Side-chain changes in a minibinder against a Deinococcus CPCC domain protein

The starting design is a 91-residue minibinder that sets its strands and loops against a cysteine-rich CPCC domain-containing protein from Deinococcus.

Target sequence: MTEEEKRACRVCGLLDPPPYFPYGEDGFSWDFDICDCCGVMHGYEDITVEGARAYRQQWLAAGGVWQHPSSQPPPEQWDLQQQLSHIPTPFK

Starting binder sequence: GYRLVMRSDDGVRTVDLSDASLDQAVRRFLEAVRSGDYRSAHVADDRGIPLYALNSRGEIFNLAARGRRNHRPPPISRDEALAEADRLAAQ

The predicted pose of the binder on its target:
Amino acid sequence: MTEEEKRACRVCGLLDPPPYFPYGEDGFSWDFDICDCCGVMHGYEDITVEGARAYRQQWLAAGGVWQHPSSQPPPEQWDLQQQLSHIPTPFK
Amino acid sequence: GYRLVMRSDDGVRTVDLSDASLDQAVRRFLEAVRSGDYRSAHVADDRGIPLYALNSRGEIFNLAARGRRNHRPPPISRDEALAEADRLAAQ
């Protein structure tokens, strides 16, 4: 898994400021942190590919809205489709 | 059975709690929380489903609380978590 893939939220593709690995550097050491963009808890709803996809489908159906802007605001040039491109391939 | 997983800068520790009740496993998790030694921790059942978790922001979750298809339980306070530990010890 590439460095970018290790950094990306498996639901929405968010790349938090480095160095942050929501699933650890090994991909299996999640810290149960909540993604500020999609709201998923890393290691809970996204523990399986099916779970990550189901959560994403629900989030996108609700409009794909940034969930916790007070905790972390979206970047000024935030582009949802570009962010989704960062989702690791097995989780797409 | 249950497993307690604790993460620090030194790595991951896993304690096999195969003979423990849920209450005993939760007490072990809450002792790990009280110690302050870990940046994250969780207790999981034998399927790997997390039941209680401490995240890197210090938030504590009772993930075993009833049906969460639409919503994950909100974090509980440290005081609420330690009061739960005390209630379990009194049983």

The binder's H42, P50, A53 and N55 gather around target F32, while its S40, S56 and R57 make polar contacts with target D31, D33 and D36, respectively. Binder F61, L63 and R72 cover a patch formed by target I34, M41 and Y44. All structures and shifts in binding described here are computed, and none has been checked by experiment. Each trial modifies the best design so far, called the reference, and is compared with it.

1. Binder F61, on the fifth strand, rests against target I34 and M41. What does F to Y at position 61 do? Predicted binding is improved, and this design becomes the reference. The tyrosine keeps only M41. Binder H42 gains target W30 and binder P50 gains target I47, while binder L63 and R72 lose target M41 and I34, respectively. The added hydroxyl has no evident partner, so the benefit may come from a shift in how the binder sits.

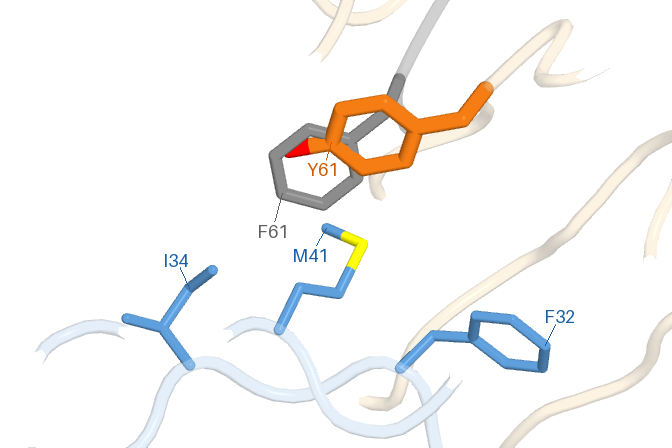
F to Y at position 61 beside target F32, I34 and M41, with the old side chain gray, the new one orange and target residues blue. Only one of the repeated predictions is pictured each time, with dashes for its possible hydrogen bonds; the text follows the consensus of the predictions, so the two can differ.

2. On the fourth strand, binder N55 touches target F32 and hydrogen-bonds to its backbone. How does N to Y at position 55 fare? It ranks far lower, and the binder can no longer be placed reliably on the target. A bulky ring probably cannot fit where the small amide approaches the target's main chain.

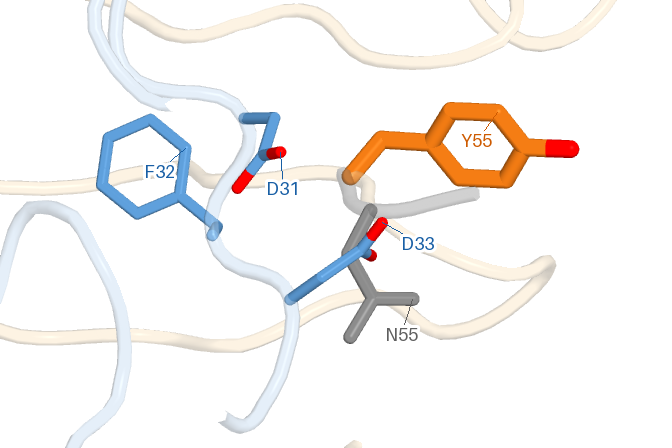
N to Y at position 55, overlaid on the reference pose, with target D31, F32 and D33.

3. What follows from H to I at position 42, where the third-strand histidine lies against target W30 and F32? The variant is expected to be a much weaker binder, and its position on the target is uncertain. The flat histidine ring may fit these aromatic neighbours in a way that branched isoleucine cannot, despite being more hydrophobic.

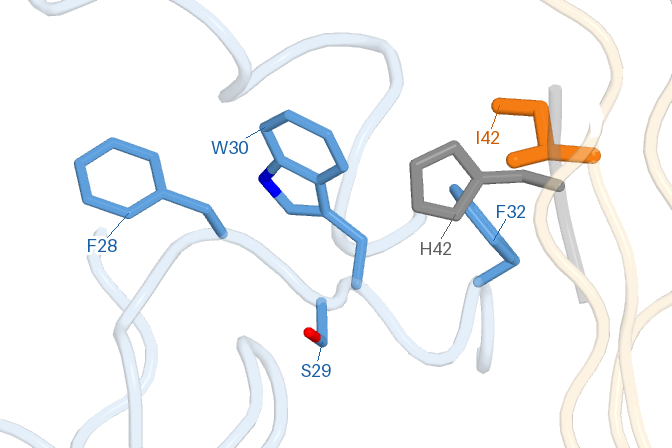
H to I at position 42, with target F28, S29, W30 and F32.

4. From a loop, binder R72 touches target M41 and Y44 and forms a salt bridge with target E45. What happens with R to V at position 72? Predicted binding is greatly reduced. Valine contacts target I34, M41 and Y44 but cannot pair with E45. Elsewhere, contacts form with target D31 and Y44, while others with target S29, W30 and I47 disappear. A side chain that branches next to the backbone may suit this loop poorly; with so much rearranged, the lost charge need not be the cause.

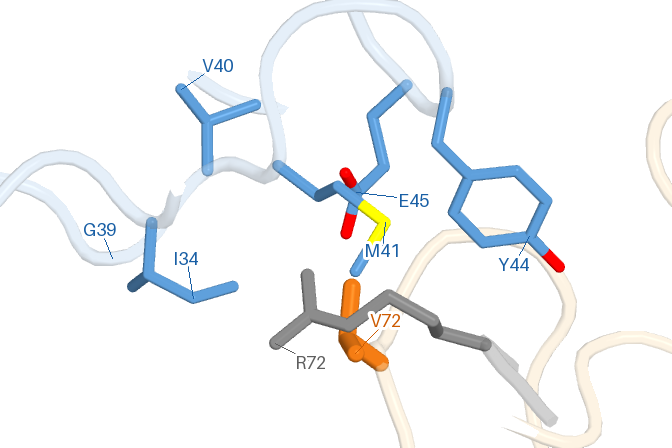
R to V at position 72, with target I34, M41, Y44 and E45.

5. Binder loop residue P50 nestles against target W30, F32 and I47. Where does P to F at position 50 rank? It ranks lower than the reference. Phenylalanine reaches the same partners and binder R57 gains a hydrogen bond to the backbone of target I34, but binder H42 loses target W30. The larger ring may displace the histidine, or the loop may miss proline's rigidity.

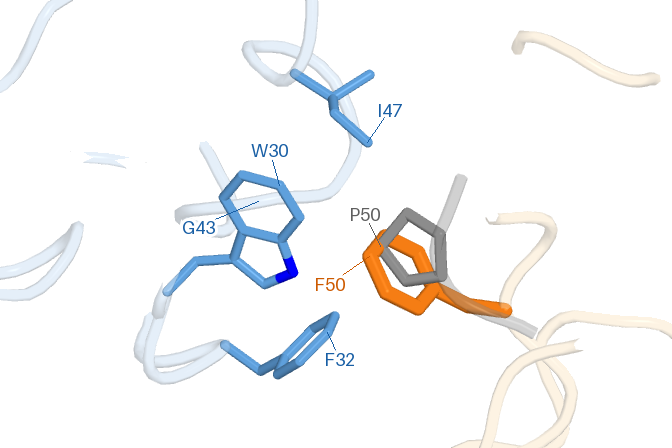
P to F at position 50, with target W30, F32, G43 and I47.

6. What is the joint effect of R to V at position 3, Y to H at position 61 and R to Q at position 69? Binder R3, on the first strand, has no lasting target contact, Y61 touches target M41, and loop residue R69 grazes target Y44, E45 and I47. A much weaker binder is expected. V3 still has no steady partner, H61 keeps target M41, and Q69 brushes target Y44 and G51. These small differences neither explain the drop nor single out one change.

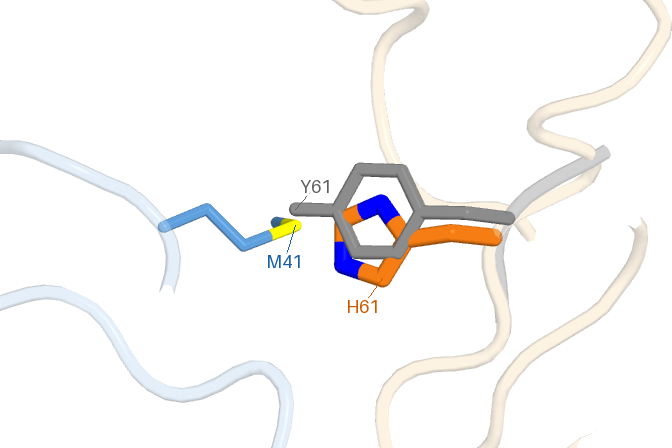
Y to H at position 61, with target M41.

7. Binder A53, on the fourth strand, presents its methyl group to target F32. What comes of A to E at position 53? The design ranks far lower, with no dependable model of the complex. Glutamate likely brings both excess bulk and an unpaired charge into a close, nonpolar contact.

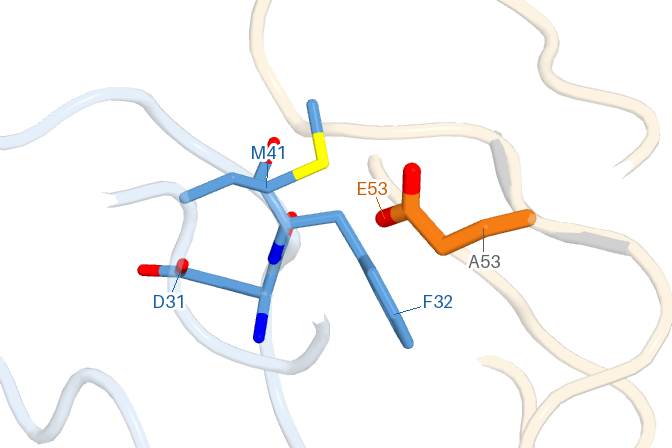
A to E at position 53, overlaid on the reference pose, with target D31, F32 and M41.

8. How does R to T at position 72 fare, given the arginine's contacts with target M41 and Y44 and its salt bridge to target E45? Predicted binding is sharply reduced. Threonine touches target I34 and hydrogen-bonds to E45, but leaves M41 and Y44. Other binder residues gain target I34 and M41 and lose contacts with target S29, W30 and F32. Threonine branches as valine does, which supports the idea that this shape unsettles the loop.

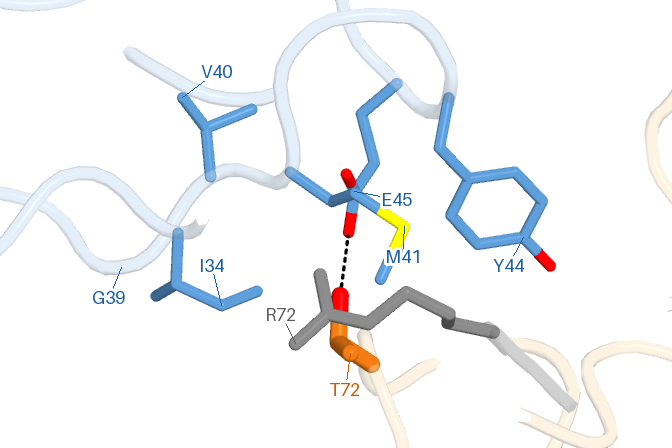
R to T at position 72, with target I34, M41, Y44 and E45.

9. Binder strand residues V5 and S40 lightly touch target S29 and D31, respectively, and binder N55 lies against target F32, hydrogen-bonded to its backbone. What do V to I at position 5, S to E at position 40 and N to S at position 55 do together? The variant ranks far lower and finds no well-defined placement. Glutamate may repel target D31, and serine may be too short to replace asparagine, but the effects cannot be separated.

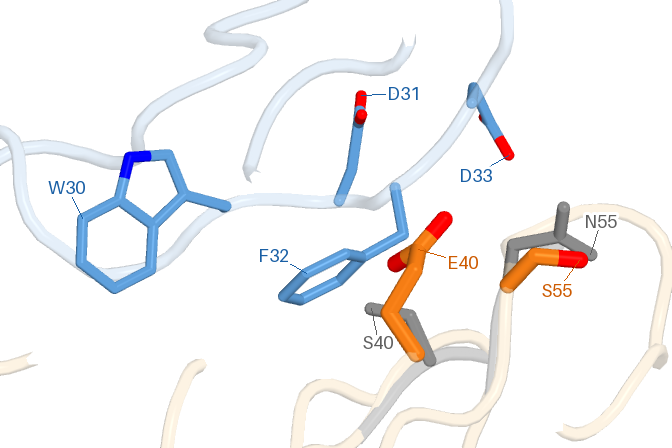
N to S at position 55 and S to E at position 40, overlaid on the reference pose, with target W30, D31, F32 and D33.

10. What results from R to Y at position 3, Y to F at position 61 and L to R at position 63? Binder R3 has no regular partner, Y61 meets target M41, and loop residue L63 lies against target F32 and Y44. This design is expected to be a far weaker binder, and its contacts cannot be assigned with confidence. Since the starting design accommodates F61, a charge in leucine's nonpolar niche is a likelier cause, though it is not tested alone.

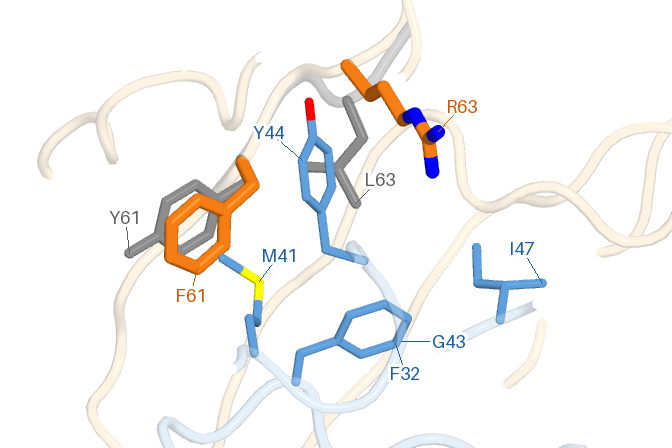
L to R at position 63 and Y to F at position 61, with target F32, M41 and Y44.

11. In the binder's loops, P50 contacts target W30, F32 and I47, S56 hydrogen-bonds to target D33 through backbone and side chain, and R57 skims target D33 and S71. How do P to Y at position 50, S to Y at position 56 and R to S at position 57 affect the design? Predicted binding is greatly reduced, and no trustworthy arrangement emerges. Two large rings may crowd the interface while removing serine's short link to D33, although no single change can be blamed.

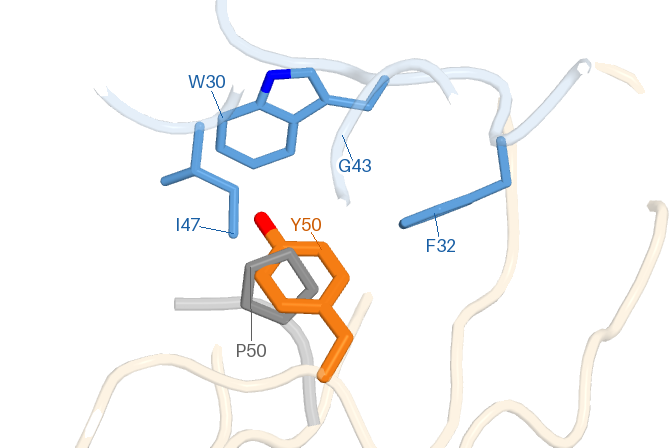
P to Y at position 50, with target W30, F32, G43 and I47.

12. What about A to S at position 41, R to V at position 72 and P to R at position 73? Binder A41, on the third strand, grazes target F32; R72 engages target M41, Y44 and E45; and its loop neighbour P73 rests on target Y44. The combination ranks far lower, leaving the bound geometry unresolved. The valine is already costly alone in trial 4, so the roles of the other changes remain unknown.

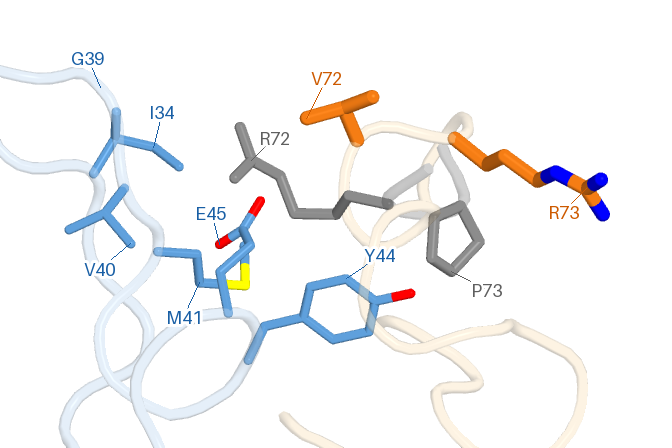
R to V at position 72 and P to R at position 73, overlaid on the reference pose, with target M41, Y44 and E45.

13. Binder R3 makes no persistent contact with the target. What does R to W at position 3 do? A weaker binder is expected. Tryptophan finds no steady partner either, while binder L63 gains target M41 and binder H42 loses target W30. The effect is presumably indirect, as contacts at position 3 do not explain it.

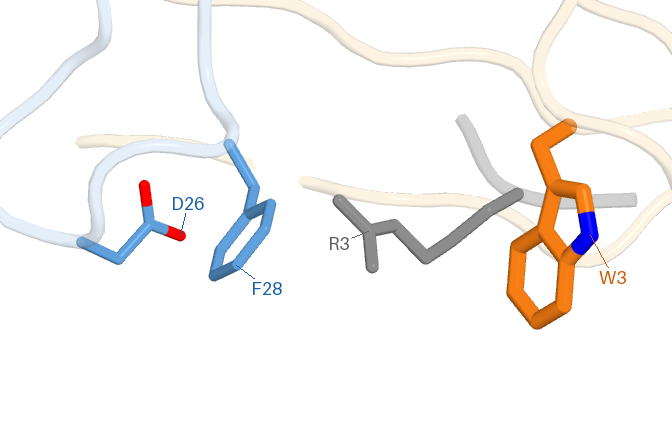
R to W at position 3, with target D26 and F28.

14. On the first strand, binder R7 hydrogen-bonds to the backbone of target F21 and S29. Where does R to Q at position 7 rank? It ranks higher and becomes the reference. Glutamine lies against target S29 and bonds to the backbone of both S29 and W30, giving up F21. Its shorter, neutral side chain can both donate and accept hydrogen bonds, which may match this target loop more closely.

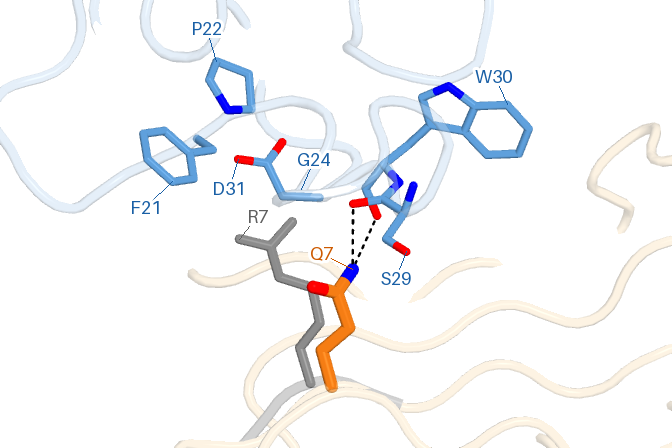
R to Q at position 7, with target F21, S29 and W30.

15. In the current reference, binder R72 touches target M41 and Y44, pairs with target E45 and hydrogen-bonds to the backbone of target G39. What is the effect of R to P at position 72? Predicted binding is improved, and the change is carried forward. Proline keeps M41 and Y44 without either polar link. Binder R68 now lies against target Y44 and bonds to its backbone, and the backbone of binder R69 also bonds to Y44. Proline may hold the loop in a favorable shape that valine and threonine do not, although those were tried before Q7 was present.

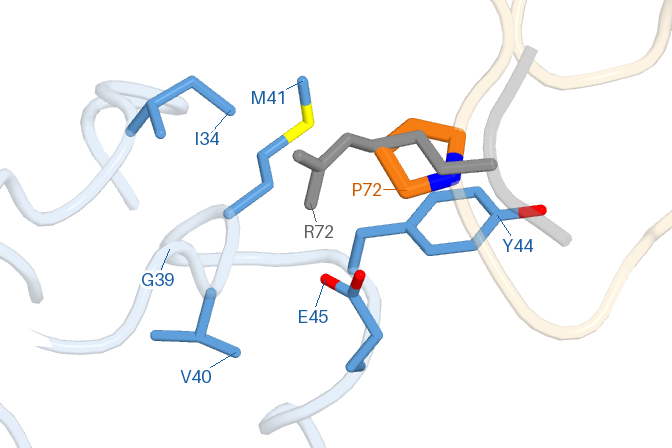
R to P at position 72, with target G39, M41, Y44 and E45.

16. How does A to I at position 53 fare, where the alanine sits against target F32? The variant is expected to be a much weaker binder, and its placement is unreliable. Nonpolar isoleucine does poorly just as charged glutamate does, suggesting that space is the main constraint here.

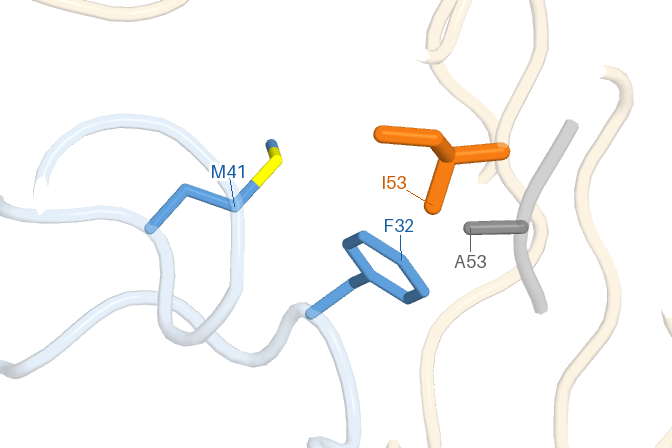
A to I at position 53, with target F32 and M41.

17. In the binder's loops, S56 hydrogen-bonds to target D33, A65 has no consistent partner, and N70 brushes target Y44 and E45. What follows from S to T at position 56, A to D at position 65 and N to P at position 70? The design ranks higher and becomes the reference. T56 keeps the hydrogen bonds and adds close contact with target D31 and D33. D65 only grazes target Y44, and P70 stays in light contact with target Y44 and E45. Binder S40 and R66 gain bonds to the backbone of target W30 and G43, respectively, and binder L63 gains target M41. Binder N55 and R68 lose their bonds to the target backbone, and binder R57 loses a salt bridge with target D36. Threonine's extra methyl group and a stiffer loop may both help, but neither is isolated.

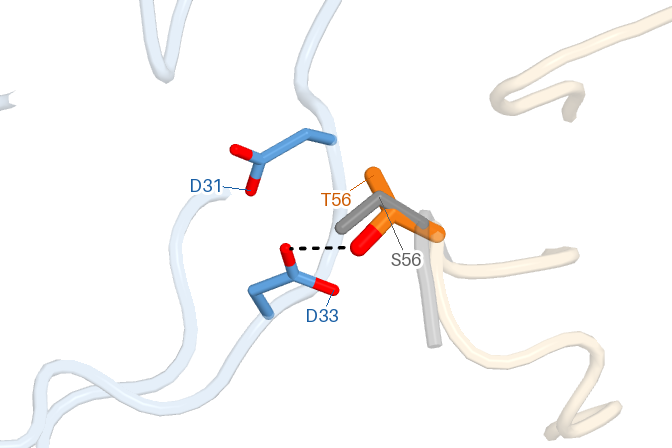
S to T at position 56, with target D31 and D33.

The best design overall is that of trial 17, which carries Q7, T56, Y61, D65, P70 and P72. It ranks far higher than the starting design, and its interface is predicted with confidence.

Final binder sequence: GYRLVMQSDDGVRTVDLSDASLDQAVRRFLEAVRSGDYRSAHVADDRGIPLYALNTRGEIYNLADRGRRPHPPPPISRDEALAEADRLAAQ

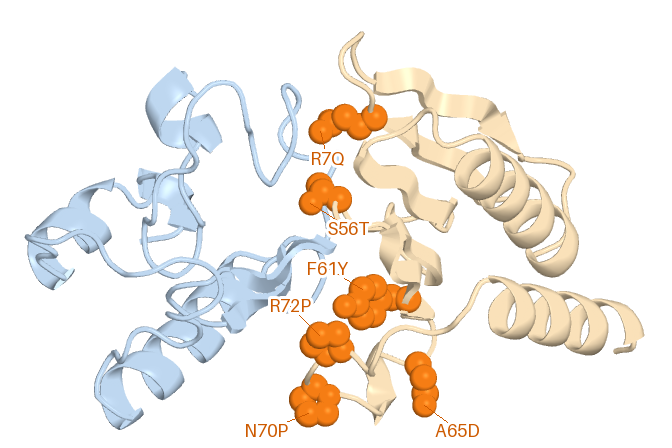
The final complex, with the target pale blue, the binder pale orange and side chains that differ from the start as orange spheres.

The predictions favor a binder that fits closely around target W30 and F32, with a flat histidine at position 42, proline at 50, a small alanine at 53 and a compact asparagine at 55. Along target S29 to D33, they favor neutral hydrogen-bonding side chains: glutamine at binder position 7, serine at 40, and threonine or serine at 56. Over target M41 and Y44, the preferred binder residues are tyrosine at 61, leucine at 63 and proline at 72, where a salt bridge to target E45 is dispensable.

The predictions disfavor larger side chains at binder position 53, aromatic rings at 50 or 55, isoleucine at 42, valine or threonine at 72, and tryptophan at 3. On the weaker evidence of combined changes, they also argue against placing an acid beside target D31 or a charge against target F32 and Y44.